# Design review: a nanobody against a KTSC domain-containing protein

The target was a KTSC domain-containing protein from Pseudomonadota.

Target sequence: MSKLSAINMQQIESSQIHSIGHDSVSNTLAIRFKSKGEPAALYHYKNVSADEYAAFSGAESIGSHFYRNIKADTDRYPFQRINEKKDDE

Starting nanobody, numbered sequentially along the chain: DVQLVESGGGLVQPGGSLRLSCAASGFIFSIYDMGWFRQAPGKEREFIGAIMVRSGSTYYAVSEKGRFTISRDNSKNTLYLQMNSLRPEDTAVYYCAAAKNPGGGPGDEGFDYWGQGTLVTVSS

A model of the two together, with the target as the first chain:
Amino acid sequence: MSKLSAINMQQIESSQIHSIGHDSVSNTLAIRFKSKGEPAALYHYKNVSADEYAAFSGAESIGSHFYRNIKADTDRYPFQRINEKKDDE
Amino acid sequence: DVQLVESGGGLVQPGGSLRLSCAASGFIFSIYDMGWFRQAPGKEREFIGAIMVRSGSTYYAVSEKGRFTISRDNSKNTLYLQMNSLRPEDTAVYYCAAAKNPGGGPGDEGFDYWGQGTLVTVSS
Repeated sequence: MSKLSAINMQQIESSQIHSIGHDSVSNTLAIRFKSKGEPAALYHYKNVSADEYAAFSGAESIGSHFYRNIKADTDRYPFQRINEKKDDE
Repeated sequence: DVQLVESGGGLVQPGGSLRLSCAASGFIFSIYDMGWFRQAPGKEREFIGAIMVRSGSTYYAVSEKGRFTISRDNSKNTLYLQMNSLRPEDTAVYYCAAAKNPGGGPGDEGFDYWGQGTLVTVSS
């Protein structure tokens, strides 16, 4: 039985975003945000095409691109926080 | 000193409406993203929705679709939450919050300043 693969993430330089990734099969943008300078919550945004991800990941400021183009448009890019709790204790 | 003070809470019957206010001071209100959260007894704090300072756009948790409306009045340094069609499960302490760095995530980890809360009780 196959498991769903986690989206591969690349670390970027941003005050608010730790790492980003994309799954072109599901058109899912993955963003791990920072909290107090440390990696924190992981979110998935749906309906982000490969072309949109290329514009996002290639932007001069990835954080500003997210804020202006993705964050507030929740009808087009619905999001969810990903539960990362592990069953390790 | 940043201060956020919620008001307008109280007892309301199911199906009723309330408008909550959040008076802000100690920062330039017109440049911070603002949001509303709530915490029912024994539960984790829950995101309701937010309003973005630059676009004026609002976004909401899916569970609150269509019942709650967020607005702001920059001339009064006040954030509002209009709640309609209230249900007993809406009983909670309601908090307003402000984001110092608006490019952060959409949940409570993206908000830096919080009010003391105002209690809303929905009961017949």

All structures and outcomes here were computed predictions, and none was checked by experiment.

## 1. P102I

P102I, in the binder's CDR3, weakened the modelled interaction relative to the starting design. The proline had rested against target Y67 while its backbone hydrogen-bonded to target K71. The isoleucine mutant could not be placed reliably on the target, so the fate of those contacts was unclear.

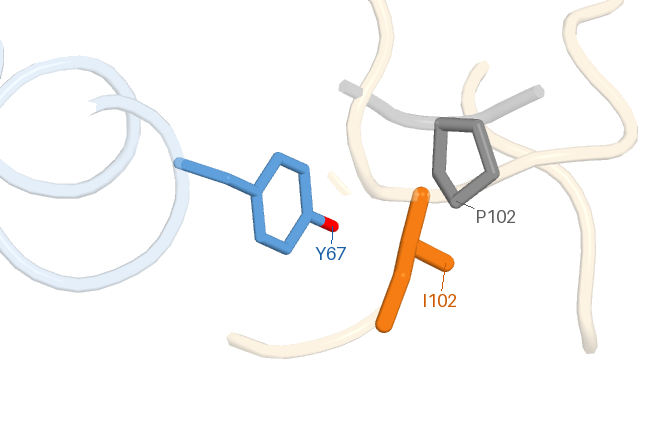
P102I is shown beside target Y67, with the old side chain in gray, the new one in orange and the target in blue. Each close-up shows one of several predicted models, with close polar atoms joined by dashes; the text goes by what most predictions agree on, which may be fewer bonds.

## 2. N101R

The neighbouring CDR3 mutation, N101R, was inferior to the starting design by the score. Asparagine had packed against target Q16 and made a backbone hydrogen bond to it. No dependable binding pose emerged with arginine, whose length and positive charge may have suited this spot poorly.

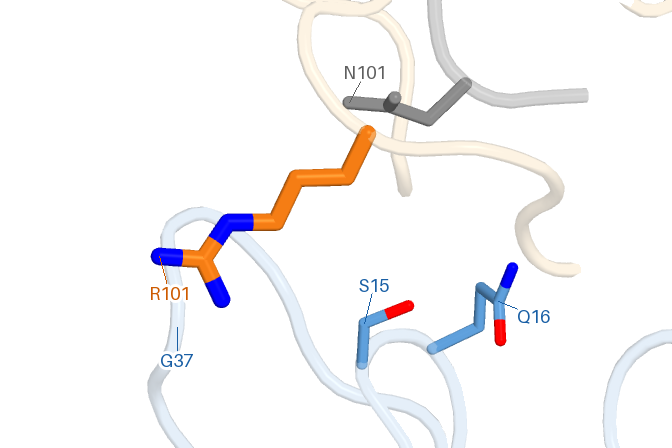
N101R is shown with target S15, Q16 and G37.

## 3. D33L

With D33L in CDR1, the modelled interaction got weaker. The aspartate had both packed against target Y67 and hydrogen-bonded to it. A leucine side chain cannot form such a bond, which was a plausible cause, although the mutant's placement was too uncertain to confirm it.

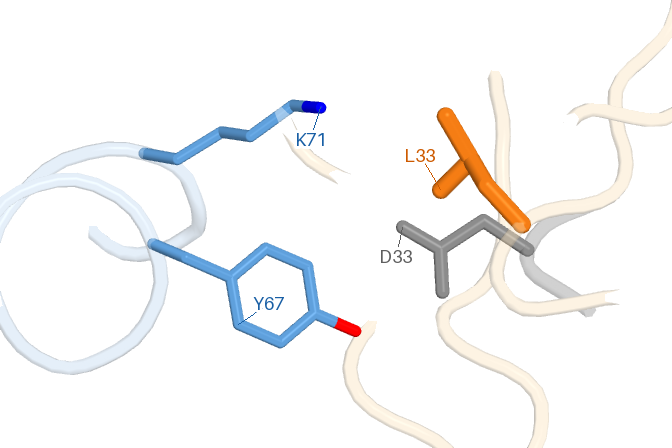
D33L is laid onto the earlier design's pose, beside target Y67 and K71.

## 4. G105P

G105P in CDR3 also gave a weaker modelled interaction than the start. Glycine had only grazed target F33 and K71, and the mutant yielded no trustworthy complex. The proline ring may have restricted the loop's backbone unfavorably.

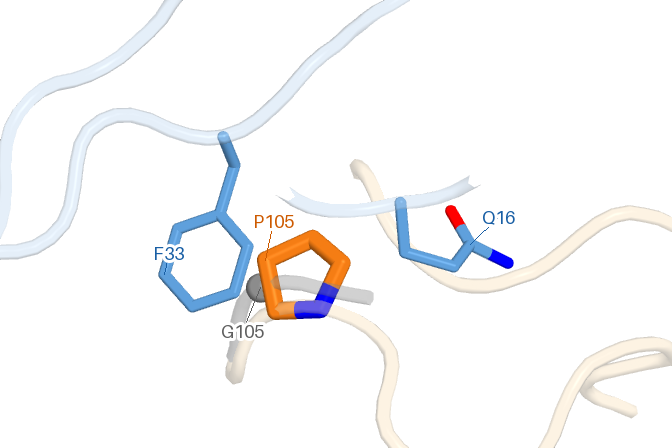
G105P appears alongside target Q16 and F33.

## 5. F29S

F29S in CDR1 made the modelled interaction much stronger, and this mutant became the best design so far. Neither phenylalanine nor serine touched the target consistently, and the contacts changed elsewhere. Binder Y32 gained packing and a backbone hydrogen bond with target Y67, and binder D33 gained a salt bridge to target K71.

Meanwhile, binder R54 stopped packing against target Y67, and binder E109 lost its hydrogen bond and packing with target Y43. The benefit appeared indirect: removing a bulky ring may have let CDR1 settle more favorably against the target.

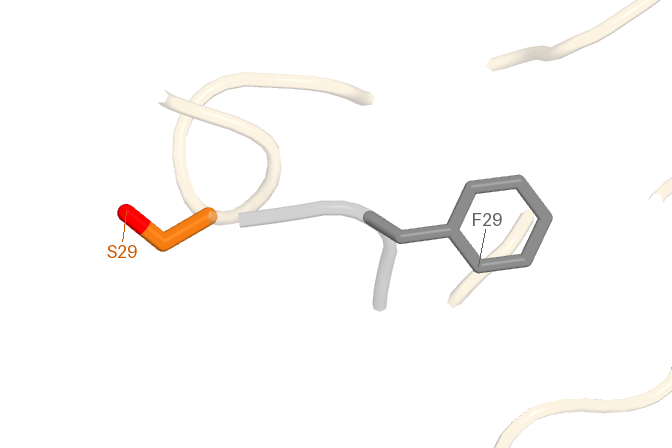
F29S is shown with the old binder laid onto the new pose and no target residue near enough to draw.

## 6. P102V

Added to the F29S design, P102V left the modelled interaction essentially unchanged and was not kept. Valine lay against target Y67 as proline had, although binder Y32 lost its packing on that ring. Given the earlier isoleucine result, on a different background, the position seemed to prefer a compact side chain.

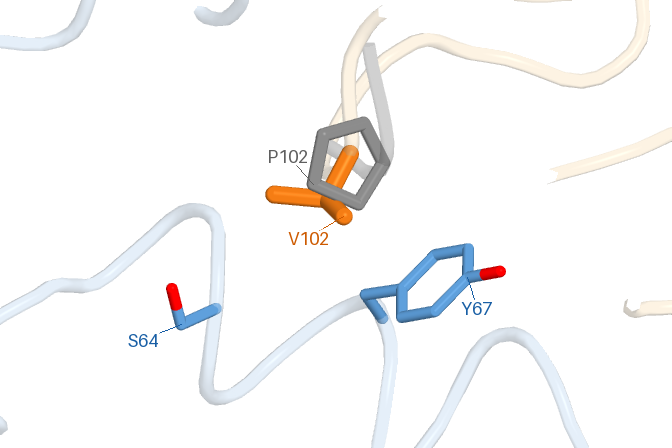
P102V is drawn with target S64 and Y67.

## 7. G104T

G104T in CDR3 was superior by the score, making F29S/G104T the best design so far. Threonine preserved glycine's backbone hydrogen bond to target K71 and added packing against target Q16. Its short, branched side chain probably supplied useful contact surface without disturbing the existing bond.

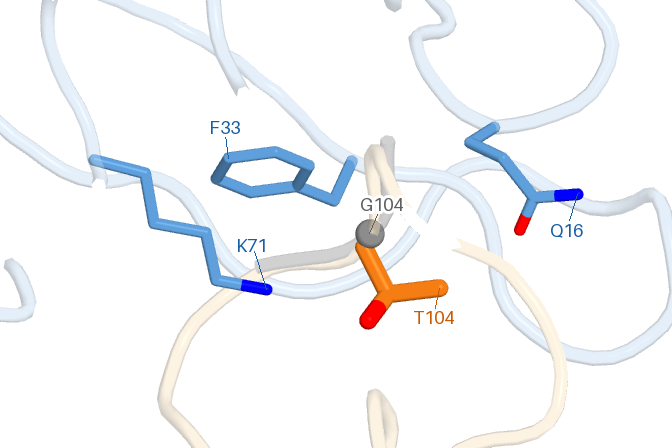
G104T is shown among target Q16, F33 and K71.

## 8. P106L

The modelled interaction weakened when the CDR3 mutation P106L was added to F29S/G104T. Like proline, leucine packed against target Y43 and F79, and it also made a backbone hydrogen bond to Y43. Binder Y59 gained packing on target A72, while binder T104 and E109 gained hydrogen bonds to target K71 and Y43, respectively. These additions did not explain the decline; losing proline's rigidity may have outweighed them.

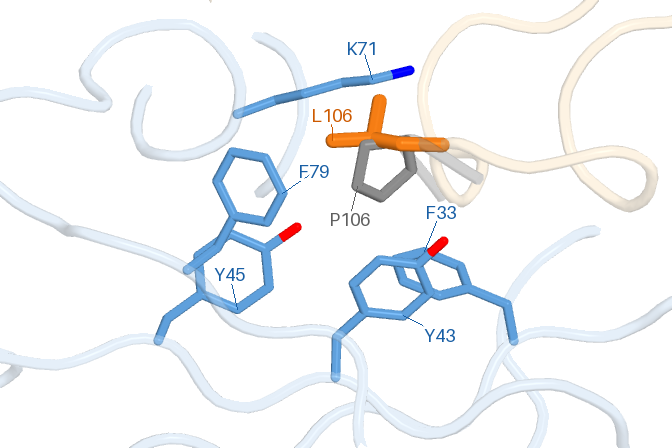
P106L appears with target F33, Y43, Y45, K71 and F79.

## 9. G105I

By the score, G105I was far inferior to the best design so far. Where glycine had lightly brushed target F33 and K71, isoleucine left the binder without a reliable pose. Its branched side chain may have needed more room than this part of the interface offered.

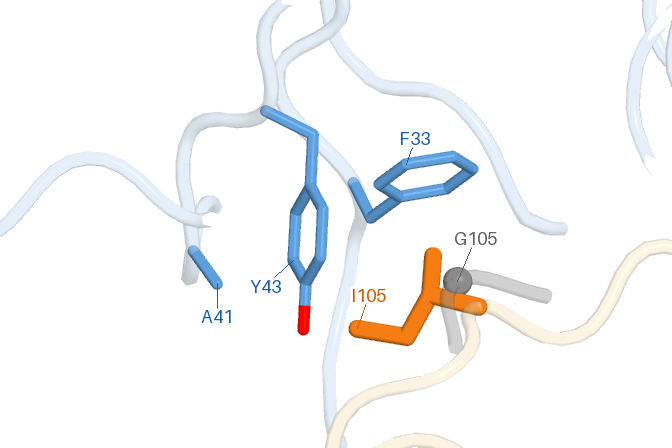
G105I is shown near target F33, A41 and Y43.

## 10. G103K

G103K in CDR3 greatly weakened the modelled interaction. Glycine had sat in faint contact with target Q16, I17, F33, G63, F66 and Y67. Lysine packed against target Q16, G63 and S64 and hydrogen-bonded to S64, but target Y67 lost its hydrogen bonds with binder Y32 and D33, along with its packing against Y32. Fitting a long side chain into this enclosed spot apparently came at the expense of CDR1.

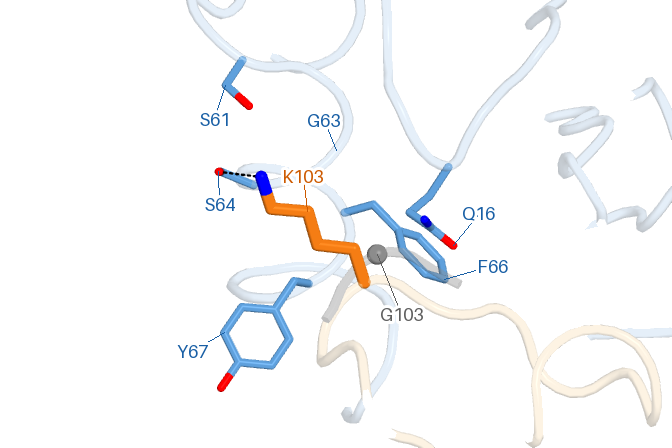
G103K is drawn among target Q16, S61, G63, S64, F66 and Y67.

## 11. Y59F

The CDR2 mutant Y59F proved inferior by the score. Phenylalanine retained the ring's packing against target K71 and T74 but lost the hydrogen bond to K71. Because the two side chains differ only by a hydroxyl, the result suggested that this polar contact was useful.

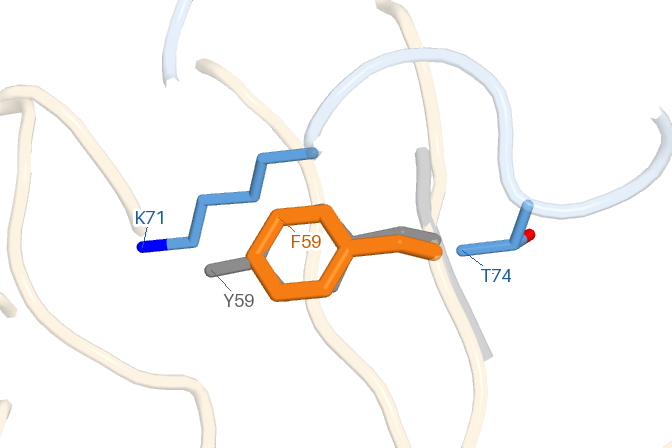
Y59F is shown beside target K71 and T74.

## 12. G105L

G105L produced a much weaker modelled interaction than F29S/G104T. Glycine's glancing contacts with target F33 and K71 gave way to a complex that could not be modelled with confidence. As leucine and isoleucine fared alike, bulk seemed a likelier problem than the position of the branch.

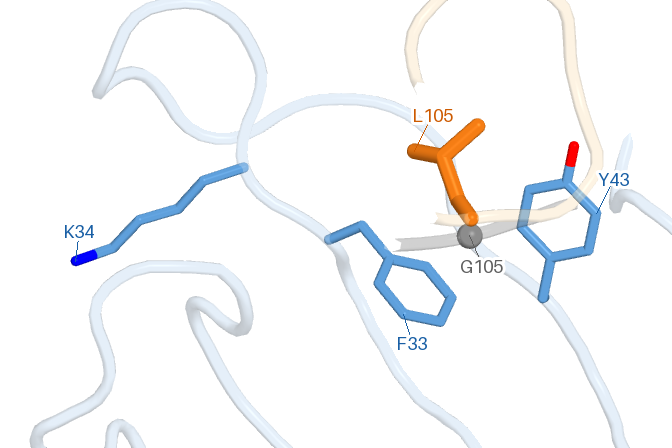
G105L appears with target F33, K34 and Y43.

## 13. T104N

With T104N, the design was inferior by the score. Asparagine kept the backbone hydrogen bond to target K71 but gave up threonine's packing against target Q16. Binder P106 gained a contact with target F33, which evidently did not compensate. This supported the idea that the Q16 contact contributed to threonine's advantage.

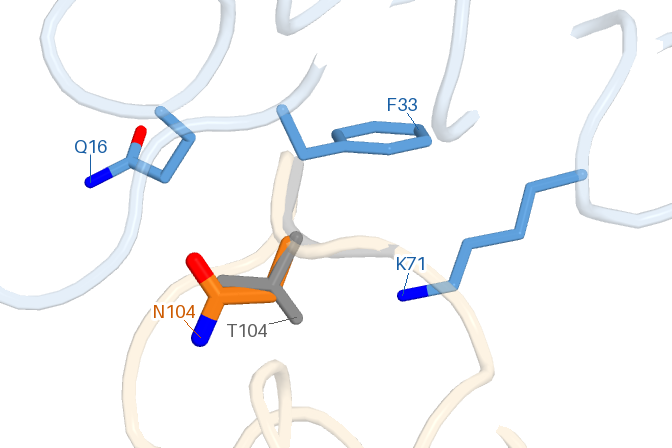
T104N is shown with target Q16, F33 and K71.

## 14. T104L

The modelled interaction became far weaker with T104L. Leucine retained both the packing on target Q16 and the backbone hydrogen bond to target K71, so its own contacts did not account for the drop. Elsewhere, binder Y32 lost its packing on target Y67, but the same loss had been tolerated with P102V. Reaching Q16 seemed to help only with a side chain of suitable size and shape.

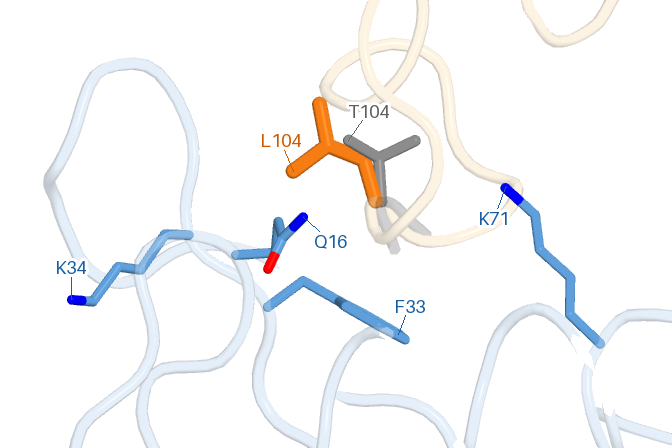
T104L is drawn beside target Q16, F33, K34 and K71.

## 15. P106W

P106W was markedly inferior by the score, leaving F29S/G104T as the best design so far. Proline had nestled against target Y43 and F79, whereas the tryptophan mutant had no convincing placement. The large indole was probably hard to accommodate, even among aromatic neighbours.

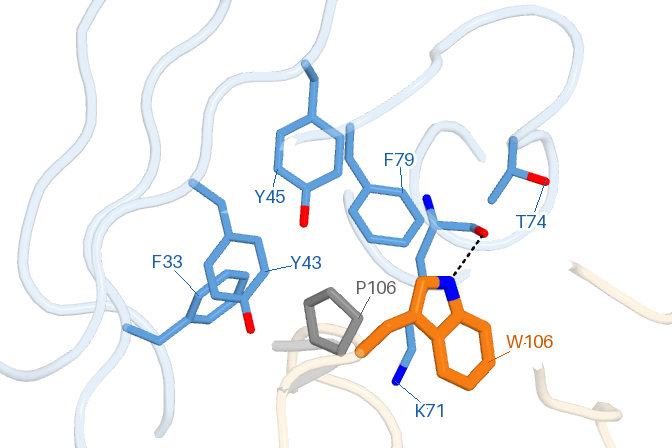
P106W is shown among target F33, Y43, Y45, K71, T74 and F79.

## 16. G105A

G105A strengthened the modelled interaction, and F29S/G104T/G105A became the best design so far. Glycine had hardly reached target F33 and K71, while alanine packed against target F33 and Y43. Binder P106 also gained packing on target F33, and binder E109 hydrogen-bonded to target Y43. In exchange, binder G107 lost its backbone hydrogen bond to Y43, and E109 its packing on target S35.

A single methyl group apparently filled a small space against the aromatic rings, without the bulk of leucine and isoleucine or the backbone constraint of proline.

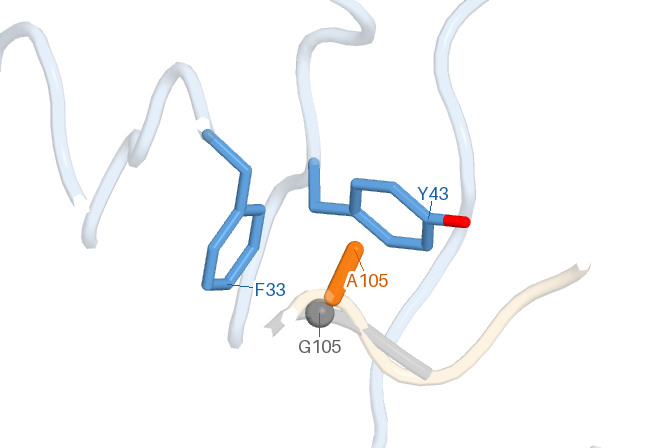
G105A appears beside target F33 and Y43.

## 17. P106I

Against this triple mutant, P106I was far inferior by the score. Proline had packed on target F33, Y43 and F79; isoleucine kept only F79 and met target Y45 and K71 instead. Binder Y59 gained packing on target A72, and binder G107 recovered its backbone hydrogen bond to target Y43. Those gains presumably could not replace proline's fit or its hold on the loop's shape.

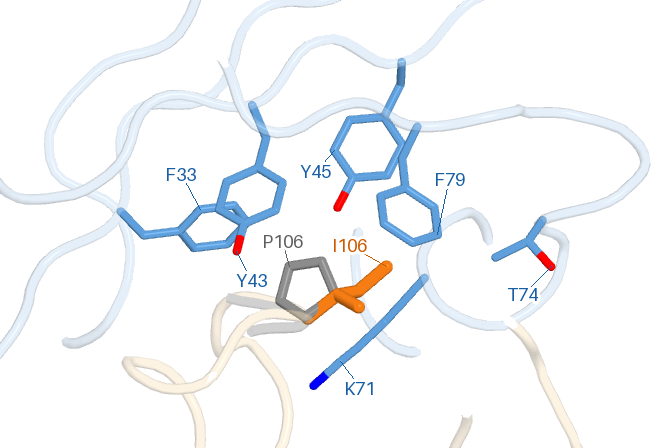
P106I is drawn with target F33, Y43, Y45, K71, T74 and F79.

## 18. P106N

P106N made the modelled interaction much weaker. Asparagine hydrogen-bonded to target Y45 and the backbone of target K71 and packed against K71 and F79, but lost proline's contacts with target F33 and Y43. Binder Y59, G107 and E109 gained contacts with target A72, Y43 and A41, respectively, while binder V62 left target P78. Burying a polar amide among aromatic rings may have added to the cost of removing proline.

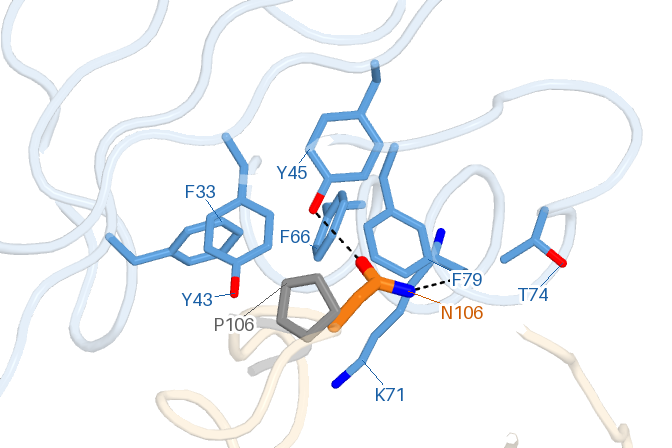
P106N is shown among target F33, Y43, Y45, F66, K71, T74 and F79.

## The final design and what the target wants

The best design overall was F29S/G104T/G105A, which had a confidently predicted interface and was far superior to the start by the score.

Final sequence: DVQLVESGGGLVQPGGSLRLSCAASGFISSIYDMGWFRQAPGKEREFIGAIMVRSGSTYYAVSEKGRFTISRDNSKNTLYLQMNSLRPEDTAVYYCAAAKNPGTAPGDEGFDYWGQGTLVTVSS

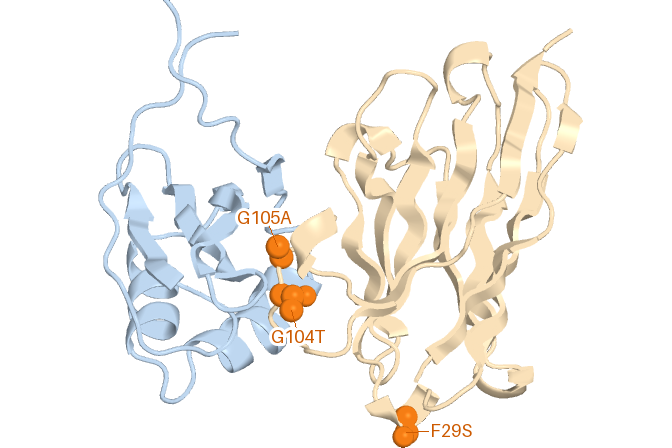
The whole final complex is shown with the target in pale blue, the binder in pale orange and the side chains changed from the start as orange spheres.

The predictions favored a binder that engaged target Y67 and K71 from all three CDRs, through Y32, D33, M52, Y59 and P102. Aspartate was preferred to leucine at binder position 33, tyrosine to phenylalanine at 59, and a compact proline or valine suited 102. Serine at 29 helped greatly without a steady contact of its own. Binder framework residues F47, Y60 and V62 met target F79, T74 and P78, and binder E109 formed a salt bridge with target R81, but these positions were not varied.

In CDR3, the predictions favored small, closely fitting residues: glycine at 103, threonine at 104 against target Q16, alanine at 105 against target F33 and Y43, and proline at 106 against those two rings and target F79. They argued against long, positively charged side chains at 101 and 103, asparagine or leucine at 104, proline or bulky residues at 105, and every replacement tried at 106, even those that added hydrogen bonds.